The target is a bacterial CENP-V/GFA domain-containing protein.

Target sequence: MIAATCHCGAVRVEVPRKPRSLTNCNCSICRRYGTLWAYYKASEVRVSAAPGATSDYAWGDRRLRFVRCNICACITHWEHILPAASSRVGVNARNFEPESLGPVRIRLLDGASTWKYLG

Starting minibinder sequence: SDEILEELKRRMDEWPETSTGSENREIADIAQQLEAFQTPEEWAAFLEEAAKRASPKVAQMARELAAFLRQ

Modelled complex:
Amino acid sequence: MIAATCHCGAVRVEVPRKPRSLTNCNCSICRRYGTLWAYYKASEVRVSAAPGATSDYAWGDRRLRFVRCNICACITHWEHILPAASSRVGVNARNFEPESLGPVRIRLLDGASTWKYLG
Amino acid sequence: SDEILEELKRRMDEWPETSTGSENREIADIAQQLEAFQTPEEWAAFLEEAAKRASPKVAQMARELAAFLRQ
């Protein structure tokens, strides 16, 4: 398992392996958050935080909730509000120590318009 | 292997049979879900299952990619 933490350390997110690539989505909320997403099955992600340590935000069709630390405000991950067995979680890869990931390809997703990966 | 996964992603990015935002969103979701698997056999099985639920053009893409993996 490798771990990401919010800046203050109150929220810890553990994943089983390094991501093969990161997604830089340019949609309205992702560009404001400045996040880079790594995707995993929900069952393989472990989130550790004390009760009450996080809040979330949902908008639009309210399919996803974006989770943040209540102390340092870092976005930690997103998850489906109504998850299915195959649901994925988006982990904010900016919260990993850079040396734990090493070099990783970043792919631009045009989520604002076409929903195509641009390279 | 990572090379095979990168080839799948390239084919999905360049798939000429899709033209709508909804179809593109389906393709992006498939690409993101493939990250959770490790082997060509797992990728092919996932693509075959995804084809059962996808819109017609995306389902065709998924079946063709699965067939590529199984050759």

Every structure and binding outcome here is computed, and none is measured.

Is changing the binder's glutamine 33 to asparagine and phenylalanine 37 to leucine harmful or helpful to the complex?

Prediction: Very helpful. On helix 2, Asn33 rests against target Arg88, which glutamine only grazes. In the following loop, Leu37 keeps phenylalanine's backbone hydrogen bond to target Arg20 and its packing against Lys41. Binder Ala36 trades target Lys41 for Tyr39, binder Glu42 gains a salt bridge to Lys41, and binder Lys9 loses its bond to target Ser21 and its packing against Arg107. Neither substitution can be credited alone. This mutant becomes the incumbent, the best design so far and the basis for further substitutions.

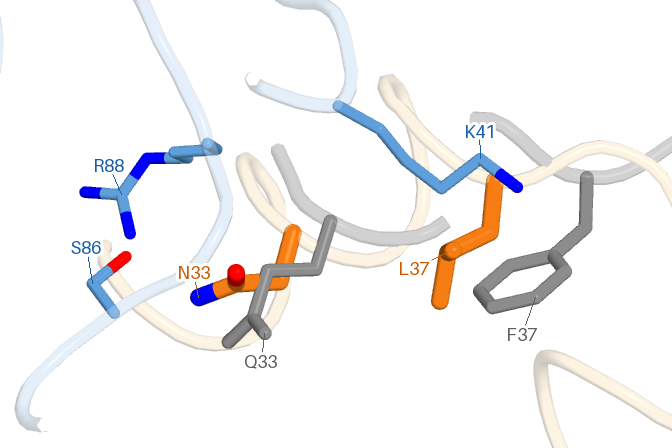
Glutamine 33 to asparagine and phenylalanine 37 to leucine, with old side chains gray, new ones orange, and target Lys41, Ser86 and Arg88 blue. These views use one predicted model apiece and draw its polar contacts as dashes; the text follows the consensus of the predictions, so the two can differ.

Is the proline 16 to alanine mutant worth synthesizing for tighter binding?

Prediction: Yes, likely worth it. Proline makes no lasting target contact, whereas Ala16 lies against target Lys116. Binder Glu17 gains a salt bridge to that lysine, and binder Gln32 a hydrogen bond to target Tyr39. Alanine suits helices better than proline and may help helix 1 position Glu17. This mutant becomes the incumbent.

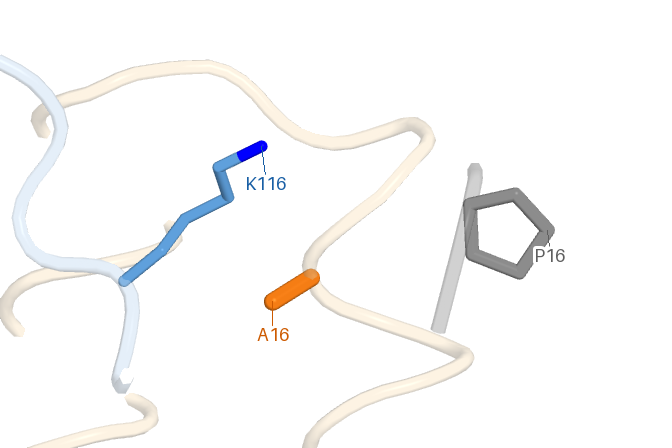
Proline 16 to alanine beside target Lys116, with the old binder overlaid on the new pose.

Are glutamate 17 to aspartate and alanine 28 to glycine together favourable or unfavourable for binding?

Prediction: Unfavourable. Asp17 keeps the salt bridge to target Lys116, while Gly28 loses alanine's faint contacts with target Leu109 and Trp115. Glycine may also loosen helix 2, but the two substitutions' effects cannot be separated. The incumbent stays.

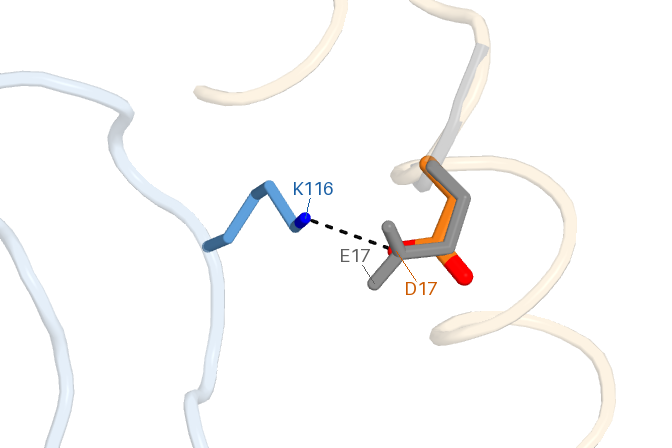
Glutamate 17 to aspartate beside target Lys116.

Does alanine 28 to phenylalanine harm or help the complex?

Prediction: It does considerable harm. The ring presses against target Tyr39, Leu109, Trp115 and Tyr117, where alanine only brushes the last three. However, binder Gln32 loses hydrogen bonds to target Tyr39 and Arg88, and binder Glu35 loses one to the backbone of target Ser21. The added bulk seems to disturb these polar contacts.

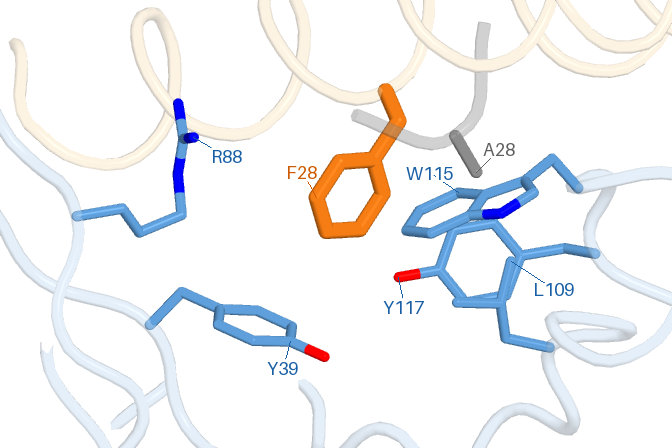
Alanine 28 to phenylalanine among target Tyr39, Arg88, Leu109, Trp115 and Tyr117.

Is glutamate 17 to arginine worth making if the goal is tighter binding?

Prediction: No, it probably binds much worse. The salt bridge to target Lys116 disappears, the binder shifts, and its Asp2 loses a salt bridge to target Arg20. Placing a positive charge opposite a lysine is a plausible cause.

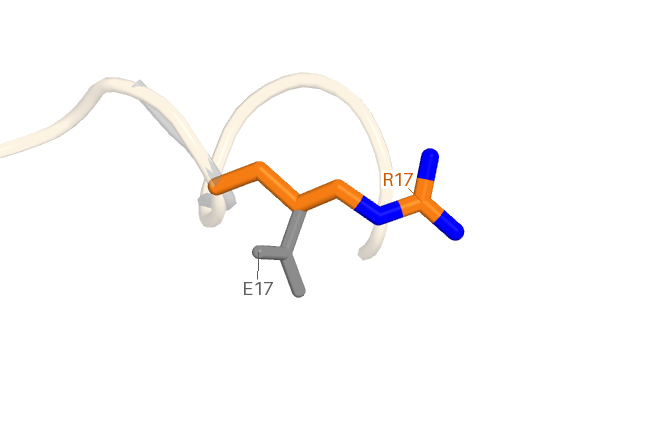
Glutamate 17 to arginine, with the old binder overlaid on the new pose.

Is glutamate 35 to leucine favourable or unfavourable for binding?

Prediction: Strongly unfavourable. The incumbent's Glu35 hydrogen-bonds to target Ser21, including its backbone, and makes a backbone bond to target Arg20. The mutant cannot be placed reliably on the target, perhaps because leucine's side chain cannot accept the bonds from Ser21.

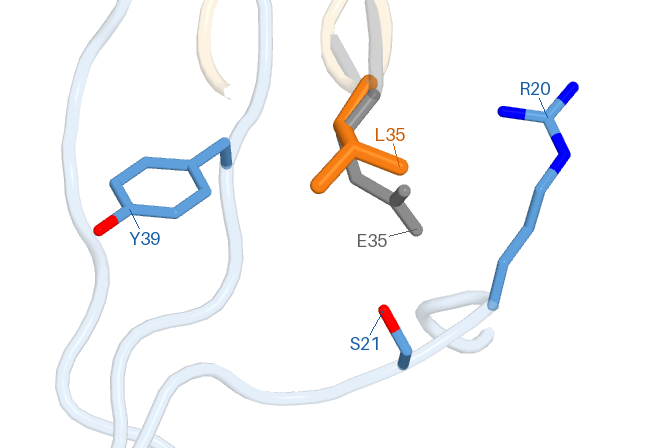
Glutamate 35 to leucine, overlaid on the incumbent's pose near target Arg20, Ser21 and Tyr39.

Is alanine 16 to aspartate, paired with glutamate 17 to glutamine, harmful or helpful?

Prediction: Very harmful. Asp16 still leans on target Lys116, but neutral Gln17 only skims it. The pose moves, and binder Asn24 loses its hydrogen bond to the backbone of target Thr114. Either substitution could contribute, though an acid at 16 apparently does not replace the one at 17.

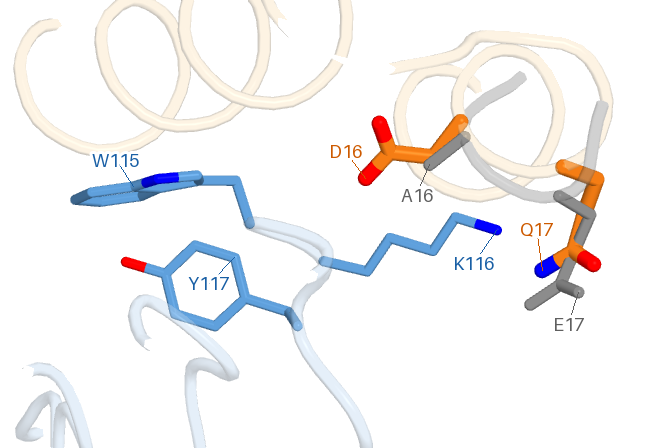
Alanine 16 to aspartate and glutamate 17 to glutamine near target Trp115, Lys116 and Tyr117.

Would glutamine 38 to aspartate be worth synthesizing?

Prediction: Probably not; binding looks unchanged. In the binder's loop, Gln38 rests on target Arg17 and hydrogen-bonds to Arg20. Aspartate forms salt bridges with both, and binder Ala36 gains a backbone bond to Arg17. Binder Glu35 loses its backbone bond to Arg20, which may offset the gains. The incumbent keeps glutamine.

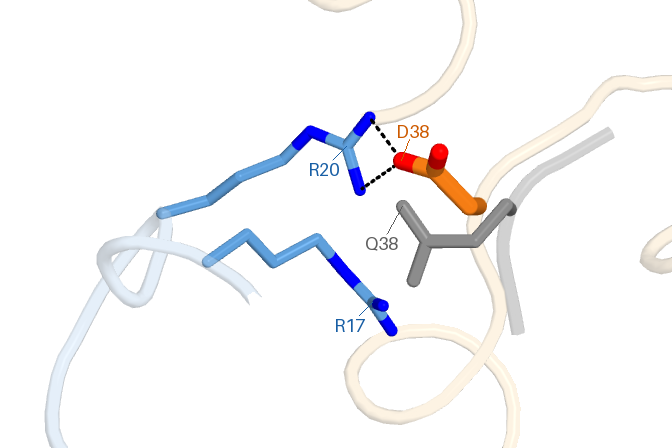
Glutamine 38 to aspartate beside target Arg17 and Arg20.

Is glutamine 38 to aspartate favourable or unfavourable when joined by glutamine 60 to alanine?

Prediction: Neither; it looks neutral. Asp38 again pairs with both target arginines, with the same exchange of backbone bonds. Position 60, on helix 4, makes no lasting target contact with either side chain, consistent with its having little effect.

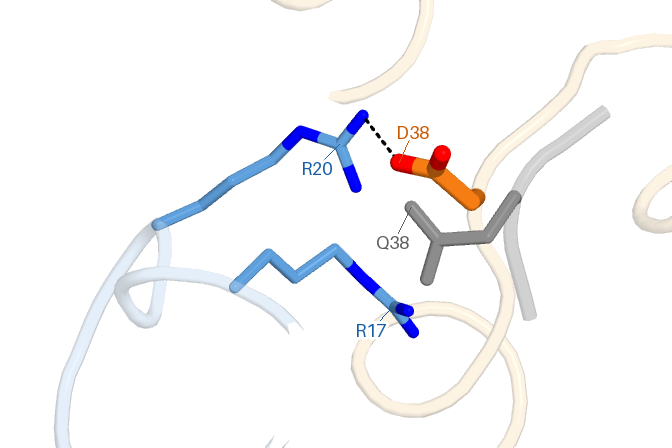
Glutamine 38 to aspartate in the double mutant, with target Arg17 and Arg20.

Is glutamine 38 to glutamate harmful or helpful to the complex?

Prediction: Neither; roughly neutral. Glu38 gains a salt bridge to target Arg17 and has a backbone bond to Arg20, but also approaches the target's negative Glu44. Since aspartate is no improvement either, charge at this position seems to add little.

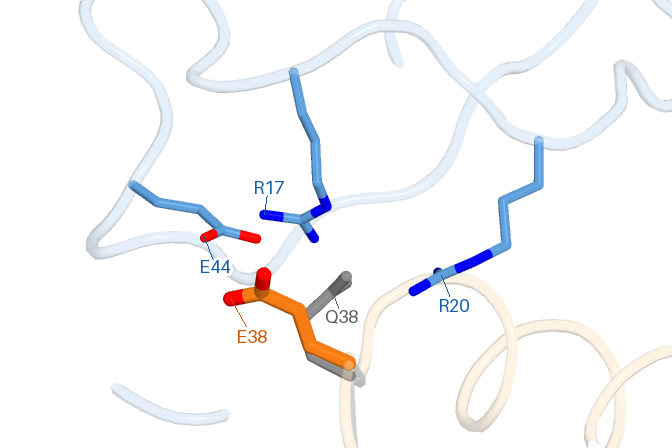
Glutamine 38 to glutamate among target Arg17, Arg20 and Glu44.

Does aspartate 29 to glutamate merit synthesis for tighter binding?

Prediction: Probably not; binding appears about the same. On helix 2, Asp29 forms a salt bridge with target Arg88, whereas the longer glutamate only grazes target Arg63 and Arg88. Binder Gln32 also loses its bond to target Tyr39. Keeping a negative charge near the arginines may be enough.

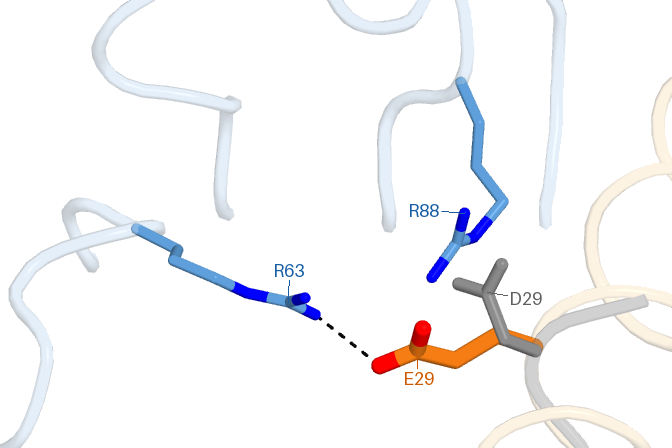
Aspartate 29 to glutamate near target Arg63 and Arg88.

Are alanine 31 to valine and glutamate 35 to tryptophan favourable or unfavourable as a pair?

Prediction: Highly unfavourable. In the incumbent, Ala31 lightly touches target Tyr117, and Glu35 bonds to target Arg20 and Ser21. No dependable complex emerges for the mutant. Losing glutamate's hydrogen bonds would fit the leucine result, although extra bulk at either position could contribute.

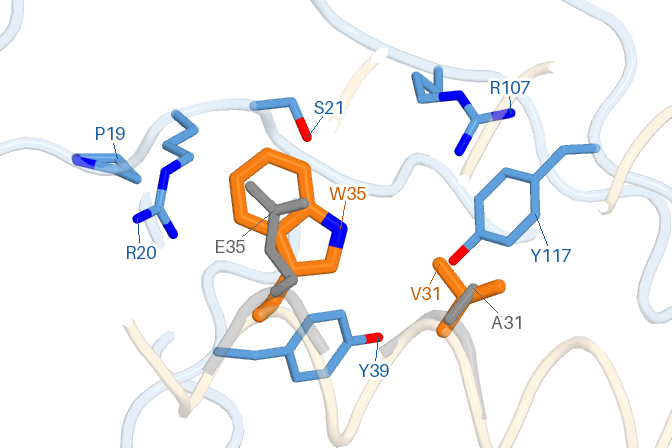
Alanine 31 to valine and glutamate 35 to tryptophan, overlaid on the incumbent's pose near target Arg20, Ser21, Tyr39 and Tyr117.

Do glutamate 6 to phenylalanine and arginine 25 to lysine harm or help the complex?

Prediction: They harm it greatly. The incumbent's Glu6, on helix 1, pairs with target Arg105, and its Arg25, on helix 2, lies against target Trp115. The mutant's placement is uncertain. Phenylalanine cannot form the salt bridge, and lysine lacks arginine's flat end for packing against a ring, so either could be responsible.

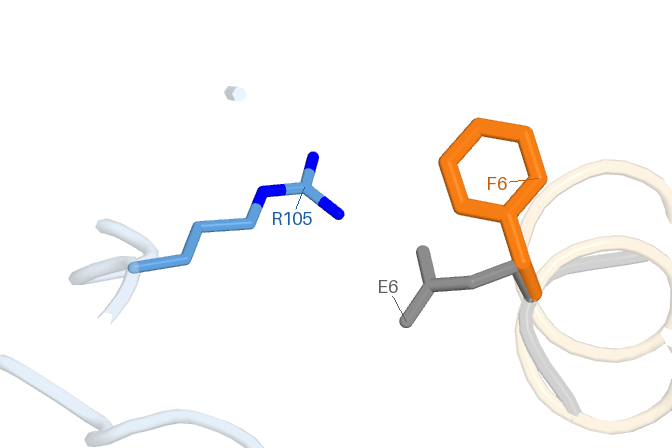
Glutamate 6 to phenylalanine, overlaid on the incumbent's pose beside target Arg105.

Is the glutamate 17 to leucine mutant worth synthesizing?

Prediction: No, it is expected to bind far worse. Leucine leaves only a glancing contact with target Lys116 in place of the salt bridge. The binder shifts, and its Gln32 loses the bond to target Tyr39. Removing the negative charge appears costly even without reversing it.

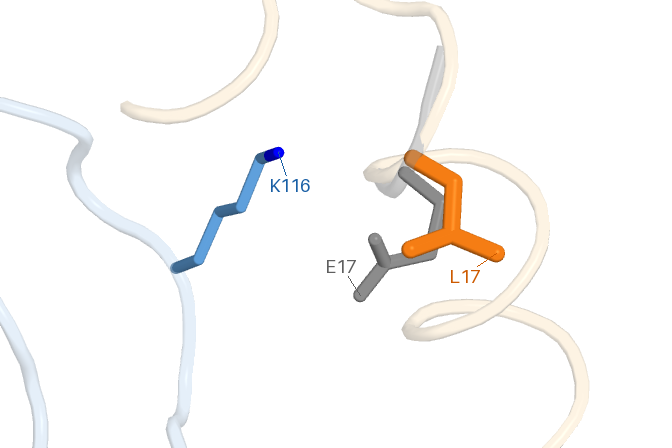
Glutamate 17 to leucine beside target Lys116.

Is combining leucine 5 to isoleucine with glutamine 32 to aspartate favourable or unfavourable?

Prediction: Neither; it looks neutral. Ile5, on helix 1, sits against target Arg20 as leucine does. Asp32, on helix 2, keeps the packing against target Tyr39 and Arg88 and the hydrogen bond to Tyr117. It gives up the bond to Tyr39 but forms a salt bridge with Arg88, and binder Glu35 adds one with Arg20. These exchanges may roughly balance.

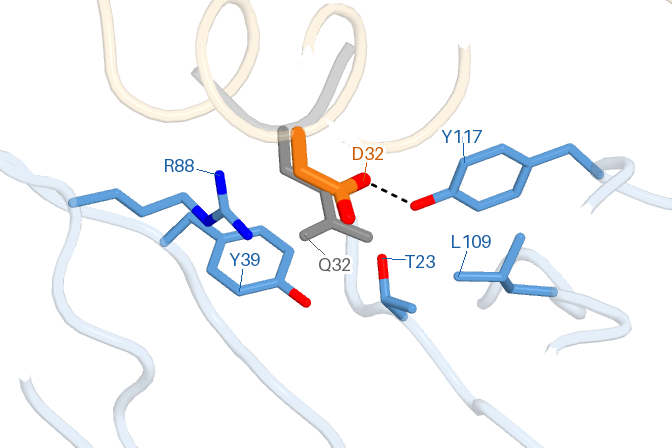
Glutamine 32 to aspartate among target Thr23, Tyr39, Arg88, Leu109 and Tyr117.

Is leucine 37 to methionine harmful or helpful?

Prediction: Neither; roughly neutral. Methionine loses the packing against target Lys41 but keeps the backbone hydrogen bond to target Arg20. This loop position may depend more on its backbone than on its side chain.

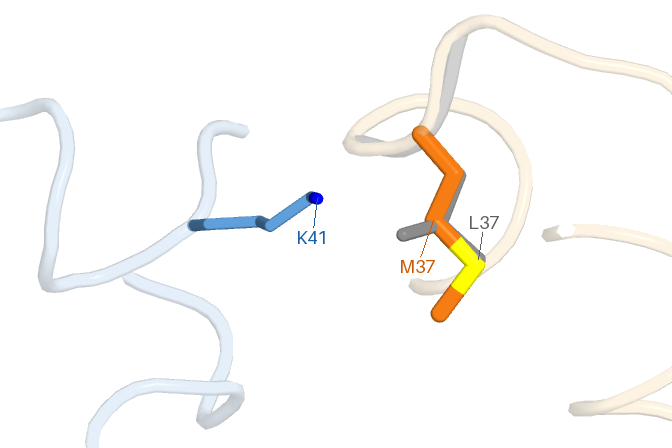
Leucine 37 to methionine near target Lys41.

Is a mutant with glycine 21 to asparagine and leucine 37 to glutamate worth making?

Prediction: Probably not; binding looks unchanged. On helix 2, Asn21 turns glycine's faint contacts into packing against target Thr114 and a hydrogen bond to the backbone of Ser113. Glu37 adds a salt bridge to target Lys41. Losses elsewhere may cancel these gains: binder Gln32 and Ala36 each lose an interaction with target Tyr39, and binder Glu35 loses its bond to the backbone of target Ser21.

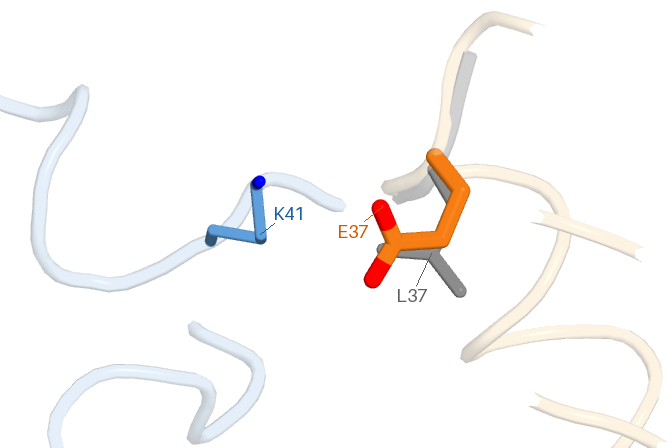
Leucine 37 to glutamate beside target Lys41.

Is aspartate 2 to lysine favourable or unfavourable for binding?

Prediction: Strongly unfavourable. Asp2, at the start of helix 1, forms a salt bridge with target Arg20. With lysine there, no trustworthy arrangement of the complex is found, plausibly because attraction turns into repulsion.

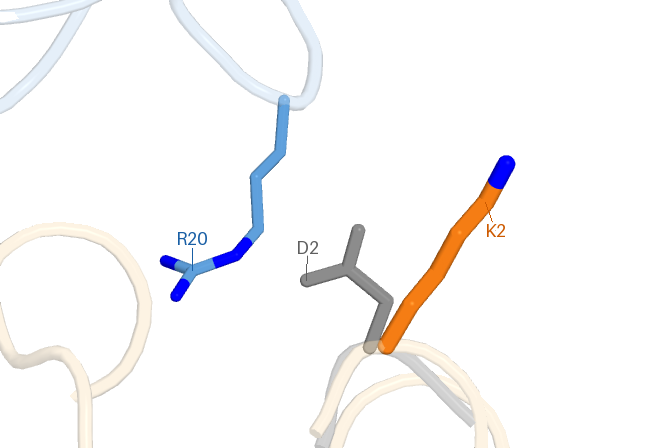
Aspartate 2 to lysine, overlaid on the incumbent's pose beside target Arg20.

Is aspartate 29 to threonine harmful or helpful to the complex?

Prediction: Very harmful. Threonine cannot reproduce the salt bridge to target Arg88, and the mutant's position on the target is unresolved. Because glutamate is tolerated even without that bridge, loss of the negative charge is a likelier cause than loss of the exact contact. Threonine's branched side chain may also suit the helix poorly.

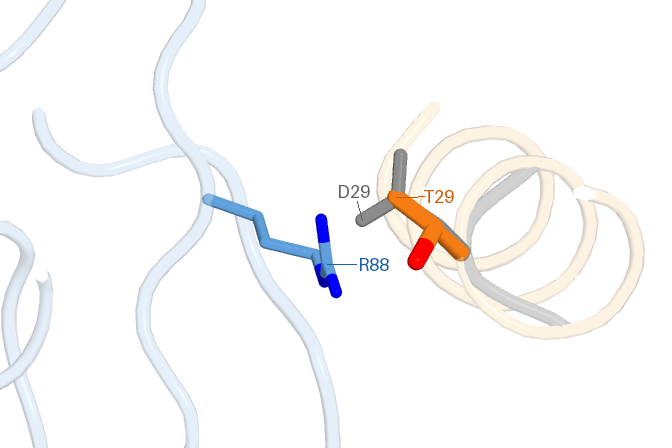
Aspartate 29 to threonine, overlaid on the incumbent's pose beside target Arg88.

The best design overall is the incumbent carrying proline 16 to alanine, glutamine 33 to asparagine and phenylalanine 37 to leucine. It is predicted to bind far better than the starting design, and its interface is modelled with confidence.

Final sequence: SDEILEELKRRMDEWAETSTGSENREIADIAQNLEALQTPEEWAAFLEEAAKRASPKVAQMARELAAFLRQ

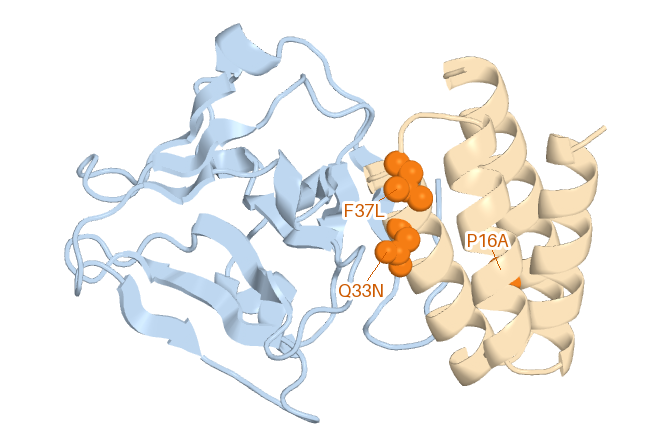
The final complex, with the target pale blue, the binder pale orange, and the substituted side chains Ala16, Asn33 and Leu37 as orange spheres.

The predictions favour a binder whose first two helices present acidic side chains to the target's arginines and lysines. The clearest cases are binder Asp2 facing target Arg20, Glu17 facing Lys116, and either acid at 29 near Arg88, along with Glu35 hydrogen-bonding to target Ser21. Binder Glu6, Asp13 and Glu42 also pair with target Arg105, Arg107 and Lys41, respectively, though none is tested alone.

Around these charges, the predictions favour alanine over proline at binder position 16, alanine at 28, and a polar residue at 32 that reaches target Arg88 and Tyr117. Asn33 and Leu37 are favoured as a pair, while loop positions 37 and 38 accept several alternatives without predicted gain. The changes to avoid are reversing the charge at 2, giving up the acid at 17, 29 or 35, and putting a large ring at 28. Extra contacts alone do not ensure tighter predicted binding, particularly when they cost existing hydrogen bonds.